Client: The target is phosphoribosylformylglycinamidine cyclo-ligase from Clostridium botulinum. The site mixes greasy side chains with charges and backbone groups that are costly to strip of water. How can a minibinder satisfy both?

Target sequence: MGEVLLTPTKIYVKPILKLLERFEIKGMAHITGGGFFENIPRMFKEDLTAVIDKNSFEVPDIFKHLMSLGVKEEHMFNTFNMGLGFILCIKEEDKDNILKALKELGERAYHIGNVEAGGAGVCLK

Starting binder: QRRPLQTFSALLSAPRARELAREVRRRFPRAEVEVEEDPATGRAVITIEFDSRDYRLARFALEYVLN

This is the structural model for those sequences.
Amino acid sequence: MGEVLLTPTKIYVKPILKLLERFEIKGMAHITGGGFFENIPRMFKEDLTAVIDKNSFEVPDIFKHLMSLGVKEEHMFNTFNMGLGFILCIKEEDKDNILKALKELGERAYHIGNVEAGGAGVCLK
Amino acid sequence: QRRPLQTFSALLSAPRARELAREVRRRFPRAEVEVEEDPATGRAVITIEFDSRDYRLARFALEYVLN
Repeated sequence: MGEVLLTPTKIYVKPILKLLERFEIKGMAHITGGGFFENIPRMFKEDLTAVIDKNSFEVPDIFKHLMSLGVKEEHMFNTFNMGLGFILCIKEEDKDNILKALKELGERAYHIGNVEAGGAGVCLK
Repeated sequence: QRRPLQTFSALLSAPRARELAREVRRRFPRAEVEVEEDPATGRAVITIEFDSRDYRLARFALEYVLN
């Protein structure tokens, strides 16, 4: 409750360090292939679930192509990052200011979901 | 007023995760670092808990993983 998830489209160290200077970043997850469900919950100290909107971000064409060949979407998220290479967990009240700060630093970012109490994992909706 | 601790996680090869954990523990001995290895894949999730005021730790970990 009160936390949201953002993903920047490019992952550069300097913009992220600038955010750390200005804002409370509750968690950060760097996602390579195979880490989507394992890595994201590690940002949380408590039993929390990341509820992610599959339609909130652009899936790169290579992953769309693999799904068109018959690979199940759930398997895709278990195997690949699906274009979500880095995720920030922040307070909802900071969302607009953080998005603006990233834009000023040359980064585009998307609000991709929320954090909900209970469980421990990732829920794609 | 103290800021809460923040968490950084990354999925790396198990050798890289062990190396990063060793270097973080050596350079930042008060840091909380965990490595959870998956023998089936040869990969590991490294989790580093840090205070946002510990800018040098955040920089070190981000540069290791992203560069």

Consultant: We can compare each mutant with the parent, the best design so far. All structures here are computer models, and the effects on binding are predicted from them, not measured.

Client: What does L to M at position 62, in the binder's second helix, do?

Consultant: The starting design has no reliable pose, so the leucine's contacts are unknown. The mutant comes out ahead in the prediction and becomes the parent. Methionine nestles against target V13, I16, L17 and F86, probably because its flexible chain adapts to this hydrophobic patch.

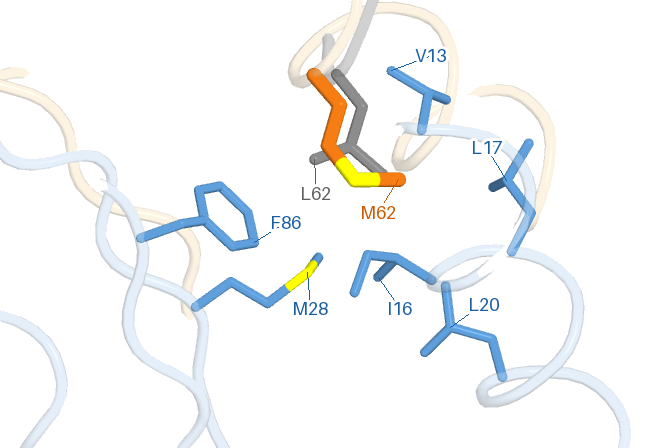
L to M at position 62, with the old side chain gray, the new one orange, and target residues including V13, I16, L17 and F86 blue. In every panel, a dashed line is a polar contact in that particular model; the text counts only contacts that most of the models share.

Client: And S to V at position 9 with E to F at position 36?

Consultant: Binder S9 pairs its backbone with target M28 and H30 and hydrogen-bonds to N39; binder E36 forms a salt bridge with target R42. The calculation strongly disfavors the pair. No convincing pose remains, and losing either polar side chain could be responsible.

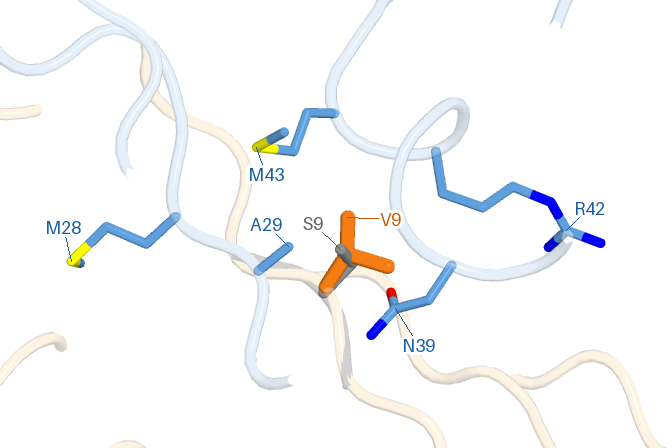
S to V at position 9, overlaid on the parent's pose near target M28, N39 and R42.

Client: What about T to V at position 7 and S to T at position 9?

Consultant: Both lie in the first strand, where binder T7 pairs with target K26 and M28 and touches M43, and binder S9 bonds as before. This mutant is favored, and both substitutions carry forward. Backbone pairing persists, and valine also reaches target K45. Threonine keeps a bond to target N39 while packing against A29, N39 and R42. Added packing from either may explain the gain.

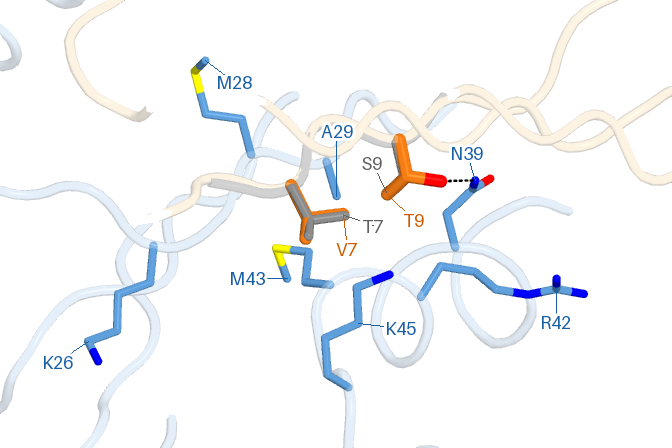
T to V at position 7 and S to T at position 9, beside target N39, R42, M43 and K45.

Client: A to G at position 10, with R to A at position 25?

Consultant: The alanine only grazes target H30 and N39, and the arginine, in the first helix, has no lasting target contact. The mutant comes out far behind. Glycine grazes the same residues, while binder L11 leaves target G34. The contacts hardly explain so large a drop.

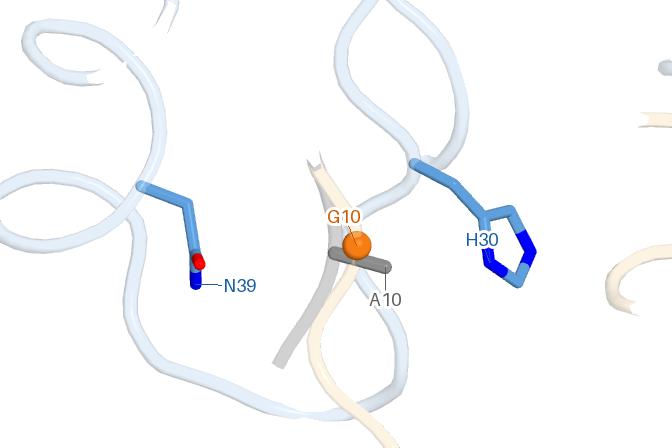
A to G at position 10, near target H30 and N39.

Client: R to Y at position 43, plus V to H at position 65?

Consultant: The arginine bonds to the backbone of target G33, and the valine rests on target H30. Together these substitutions are heavily disfavored. The binder has no dependable placement, perhaps from losing that bond or crowding the target's histidine.

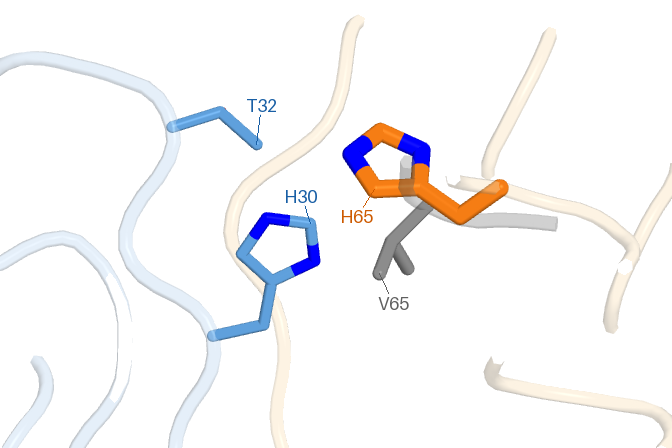
V to H at position 65, beside target H30 and T32.

Client: How does V to T at position 45 fare?

Consultant: This third-strand valine touches target E38 and R42. Threonine comes out behind. It retains only target R42, and binder Q6 and L11 lose packing too. The shapes are similar, so a methyl seems to suit this spot better than a hydroxyl.

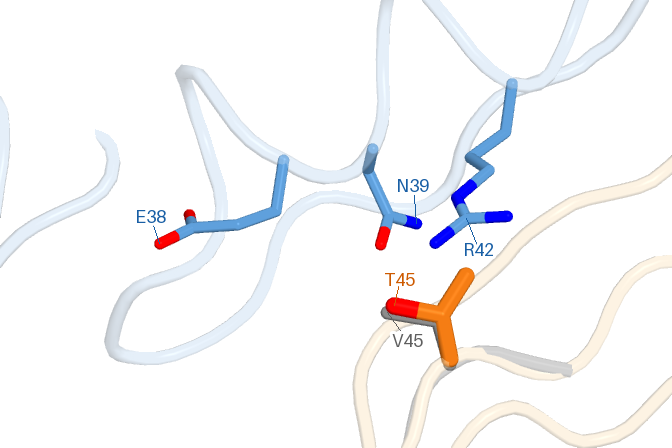
V to T at position 45, near target E38 and R42.

Client: Q to M at position 6, with M to A at position 62?

Consultant: The glutamine bonds to target I25's backbone and lies against I25 and K26; the methionine covers the hydrophobic patch, including target M28. The prediction puts this mutant far behind, without a trustworthy pose. Alanine probably underfills the patch, though position 6 may contribute.

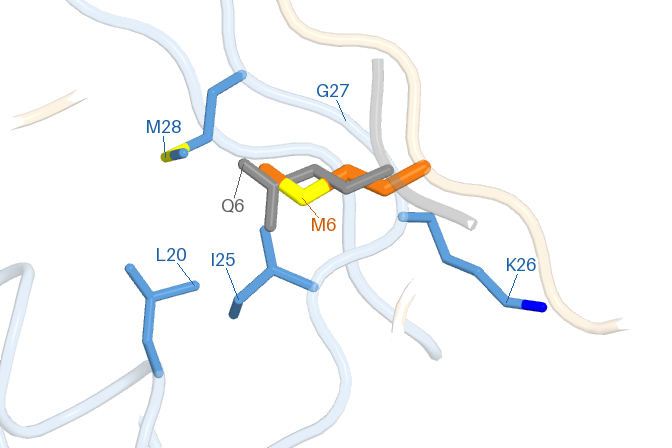
Q to M at position 6, near target I25, K26 and M28.

Client: T to P at position 9, and Y to D at position 55?

Consultant: The threonine pairs with target M28 and H30, while the tyrosine contacts target L20 and E21 and bonds to L20's backbone. The combination is strongly disfavored, and no clear pose emerges. Proline lacks the backbone NH used in strand pairing, and aspartate may repel target E21.

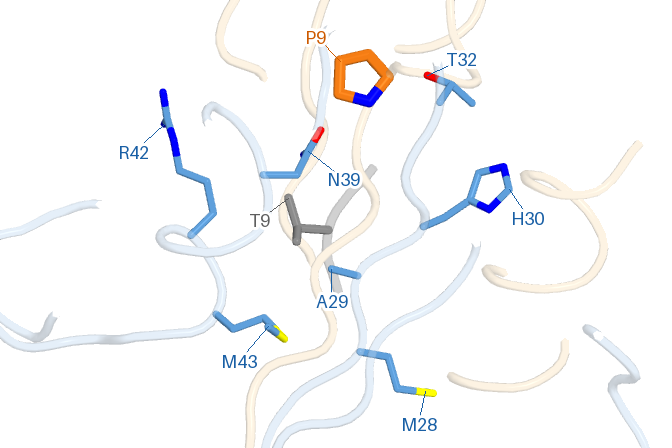
T to P at position 9, overlaid on the parent's pose near target M28, H30 and N39.

Client: What about T to A at position 9 alone?

Consultant: Besides pairing, the threonine touches target A29, N39 and R42 and hydrogen-bonds to N39. Alanine falls far behind in the prediction. It keeps only the backbone pairing and target R42, and binder R43 and V45 also lose contacts, suggesting that the side chain itself matters.

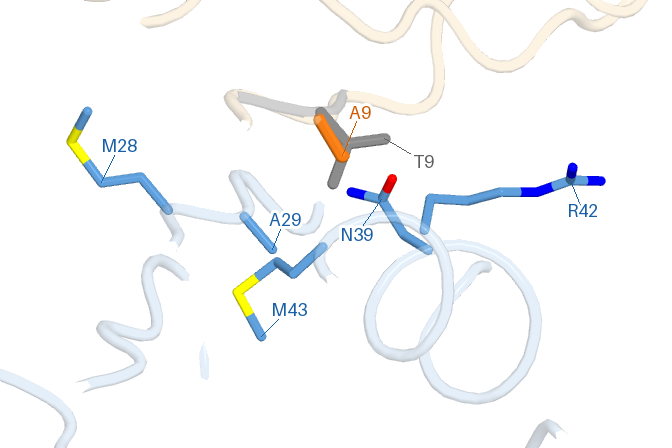
T to A at position 9, beside target A29, N39 and R42.

Client: F to L at position 8?

Consultant: The ring sits against target M28 and F86. The calculation sharply disfavors leucine. It touches both, but binder Q6, V45 and M62 each lose packing, so the larger ring may help seat the whole binder.

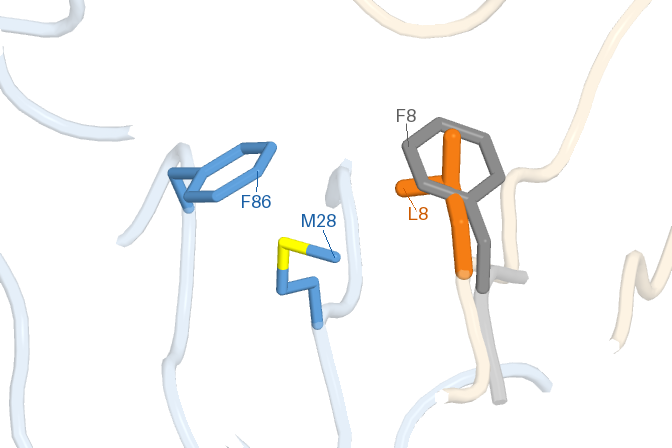
F to L at position 8, against target M28 and F86.

Client: And L to F at position 11?

Consultant: The leucine makes backbone hydrogen bonds to target T32 and N39 and touches G34. This mutant comes out well behind. Phenylalanine covers target G34 and G35 but loses the bond to N39; its bulk may fit poorly against this glycine loop.

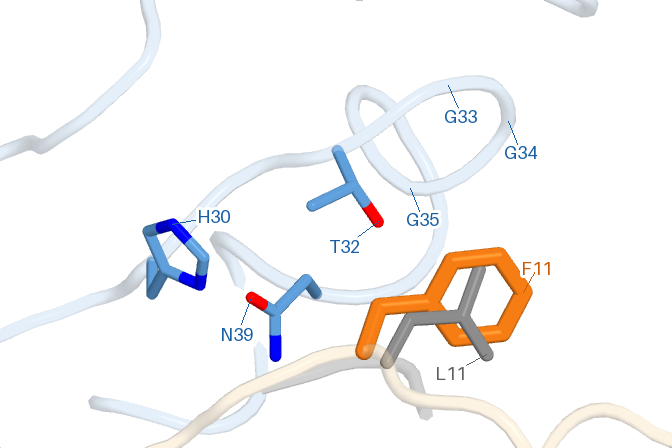
L to F at position 11, near target G34, G35 and N39.

Client: Suppose that substitution comes with A to D at position 10?

Consultant: In the parent, alanine skims target H30 and N39 while leucine holds the loop. The pair is strongly disfavored. Both new residues merely brush the target, and although binder L66 gains target V13, binder F8 loses target F86 and binder T9 loses target N39. The strand may be displaced.

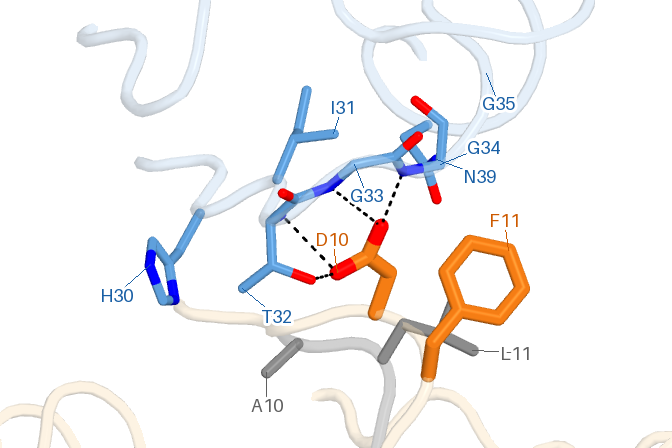
A to D at position 10 and L to F at position 11, near target H30, T32 and G34, with the old binder overlaid on the new pose.

Client: P to L at position 4, with Q to R at position 6?

Consultant: The loop proline touches target E24, and the glutamine target I25 and K26. The mutant ends up far behind. Leucine reaches target K45, and arginine forms a salt bridge with target E24 and pairs with K26. However, binder T9 loses target N39, so the new contacts may cost more than they bring.

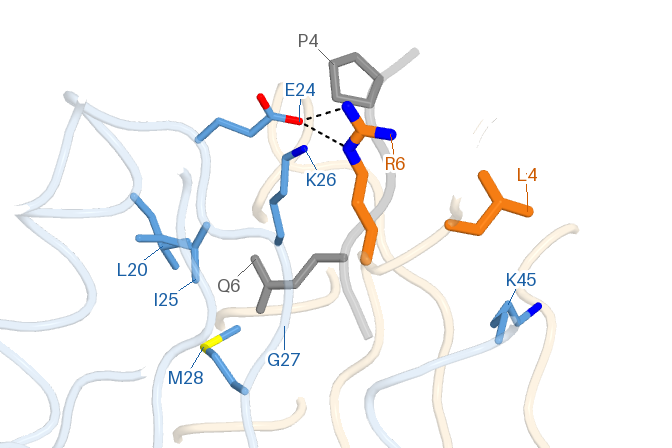
P to L at position 4 and Q to R at position 6, with target E24, K26 and K45.

Client: V to W at position 7, and M to I at position 62?

Consultant: The valine packs against target M43 and K45, and the methionine against the hydrophobic patch. The calculation heavily disfavors this mutant and leaves its pose uncertain. Tryptophan may be too large, or branched isoleucine the wrong shape.

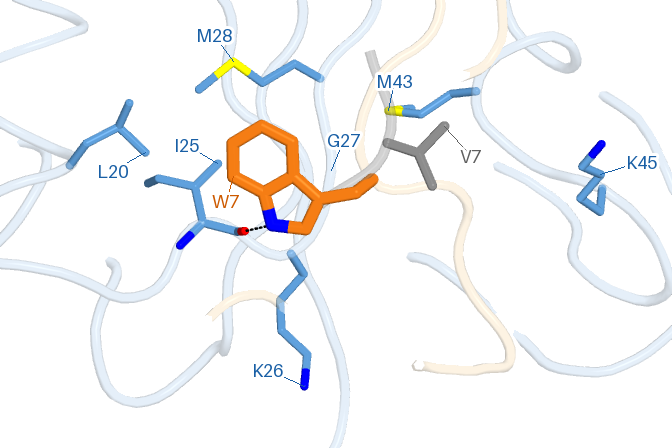
V to W at position 7, near target K26, M43 and K45.

Client: Q to L at position 6, with Y to F at position 55?

Consultant: Both old residues hydrogen-bond to the target's backbone, at I25 and L20 respectively. The mutant comes out far ahead and becomes the parent. Leucine lies against target I25 and M28, and phenylalanine stays on target L20 and E21. Both bonds vanish, as does binder L11's to target N39. Nonpolar packing plausibly outweighs them, though neither substitution can take sole credit.

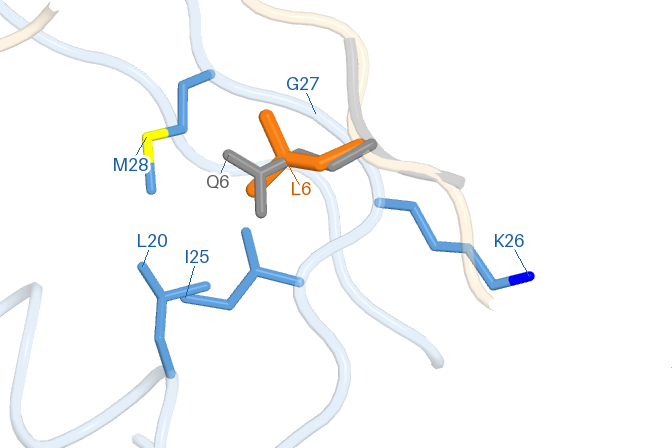
Q to L at position 6, beside target I25 and M28.

Client: P to R at position 4, plus L to F at position 5?

Consultant: The proline rests on target E24, and the leucine scarcely reaches target I25 and K26. The prediction is about level, so the parent stays. Arginine keeps target E24 and bonds to F23's backbone, while phenylalanine remains peripheral, suggesting a tolerant edge.

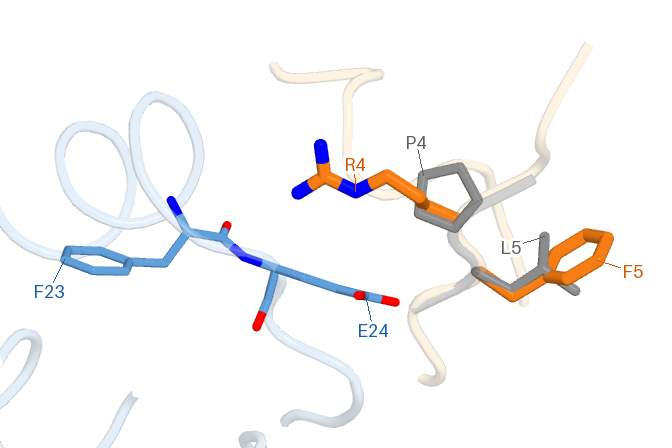
P to R at position 4 and L to F at position 5, near target F23 and E24.

Client: P to A at position 4, with M to F at position 62?

Consultant: The proline meets target E24, and the methionine target V13, I16, L17, M28 and F86. This pair is disfavored. Alanine preserves its contact, but phenylalanine misses target F86, and binder A10 loses a backbone bond to target N39. The rigid ring may fit less well, though its effect is not isolated.

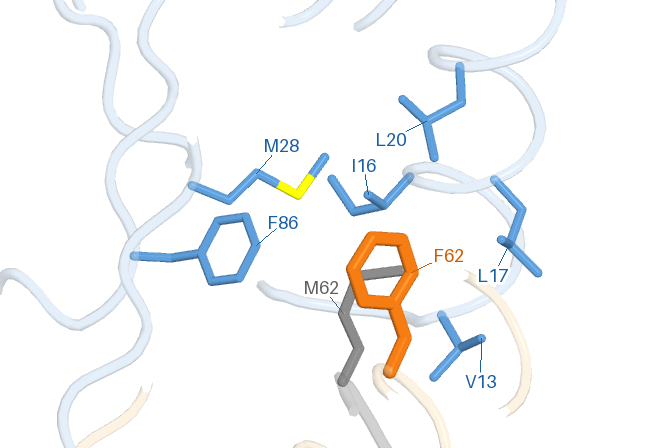
M to F at position 62, among target V13, L17, M28 and F86.

Client: L to N at position 6?

Consultant: The leucine contacts target I25 and M28. Asparagine is strongly disfavored by the calculation. It bonds to target I25's backbone, and binder L11 regains target N39, but the leucine's packing disappears and binder P4 leaves target E24. Hydrophobic contact appears more valuable here than a hydrogen bond.

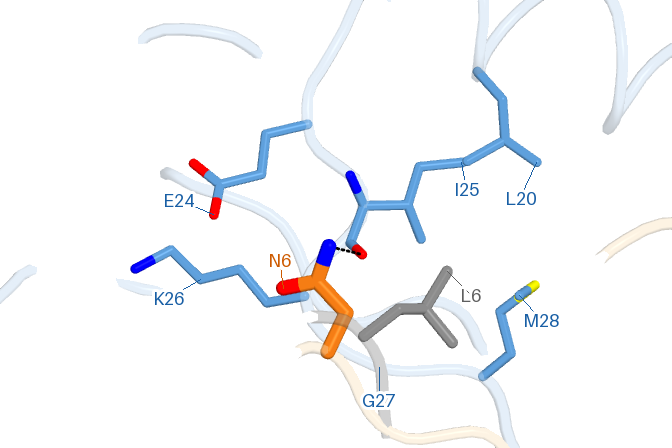
L to N at position 6, near target I25 and M28.

Client: Which design is best overall?

Consultant: The one carrying L6, V7, T9, F55 and M62, which is predicted to be far ahead of the start, with a confidently modelled interface.

Final binder: QRRPLLVFTALLSAPRARELAREVRRRFPRAEVEVEEDPATGRAVITIEFDSRDFRLARFAMEYVLN

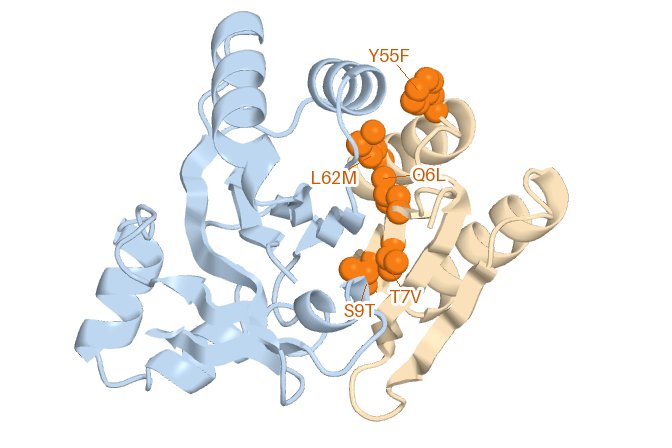
The final complex, with the target pale blue, the binder pale orange, and side chains that differ from the start as orange spheres.

Client: So what does this target want from a binder?

Consultant: The predictions favor a strand that pairs with the target's K26 to H30 backbone through binder positions 7 and 9. Along it they prefer leucine at 6, compact valine at 7, phenylalanine at 8, and threonine at 9, which offers target N39 both packing and a hydrogen bond. From the helix, flexible methionine at 62 suits the hydrophobic patch, with phenylalanine at 55 nearby, although the choices at 7 and 55 are favored only in paired substitutions. Binder E36 and E49 supply opposite charges to target R42 and K45.

The predictions argue against asparagine at 6, threonine at 45, shrinking 8 or 9, and enlarging 11. They favor keeping the strand paired and the nonpolar surfaces snugly covered, even at the price of a peripheral hydrogen bond.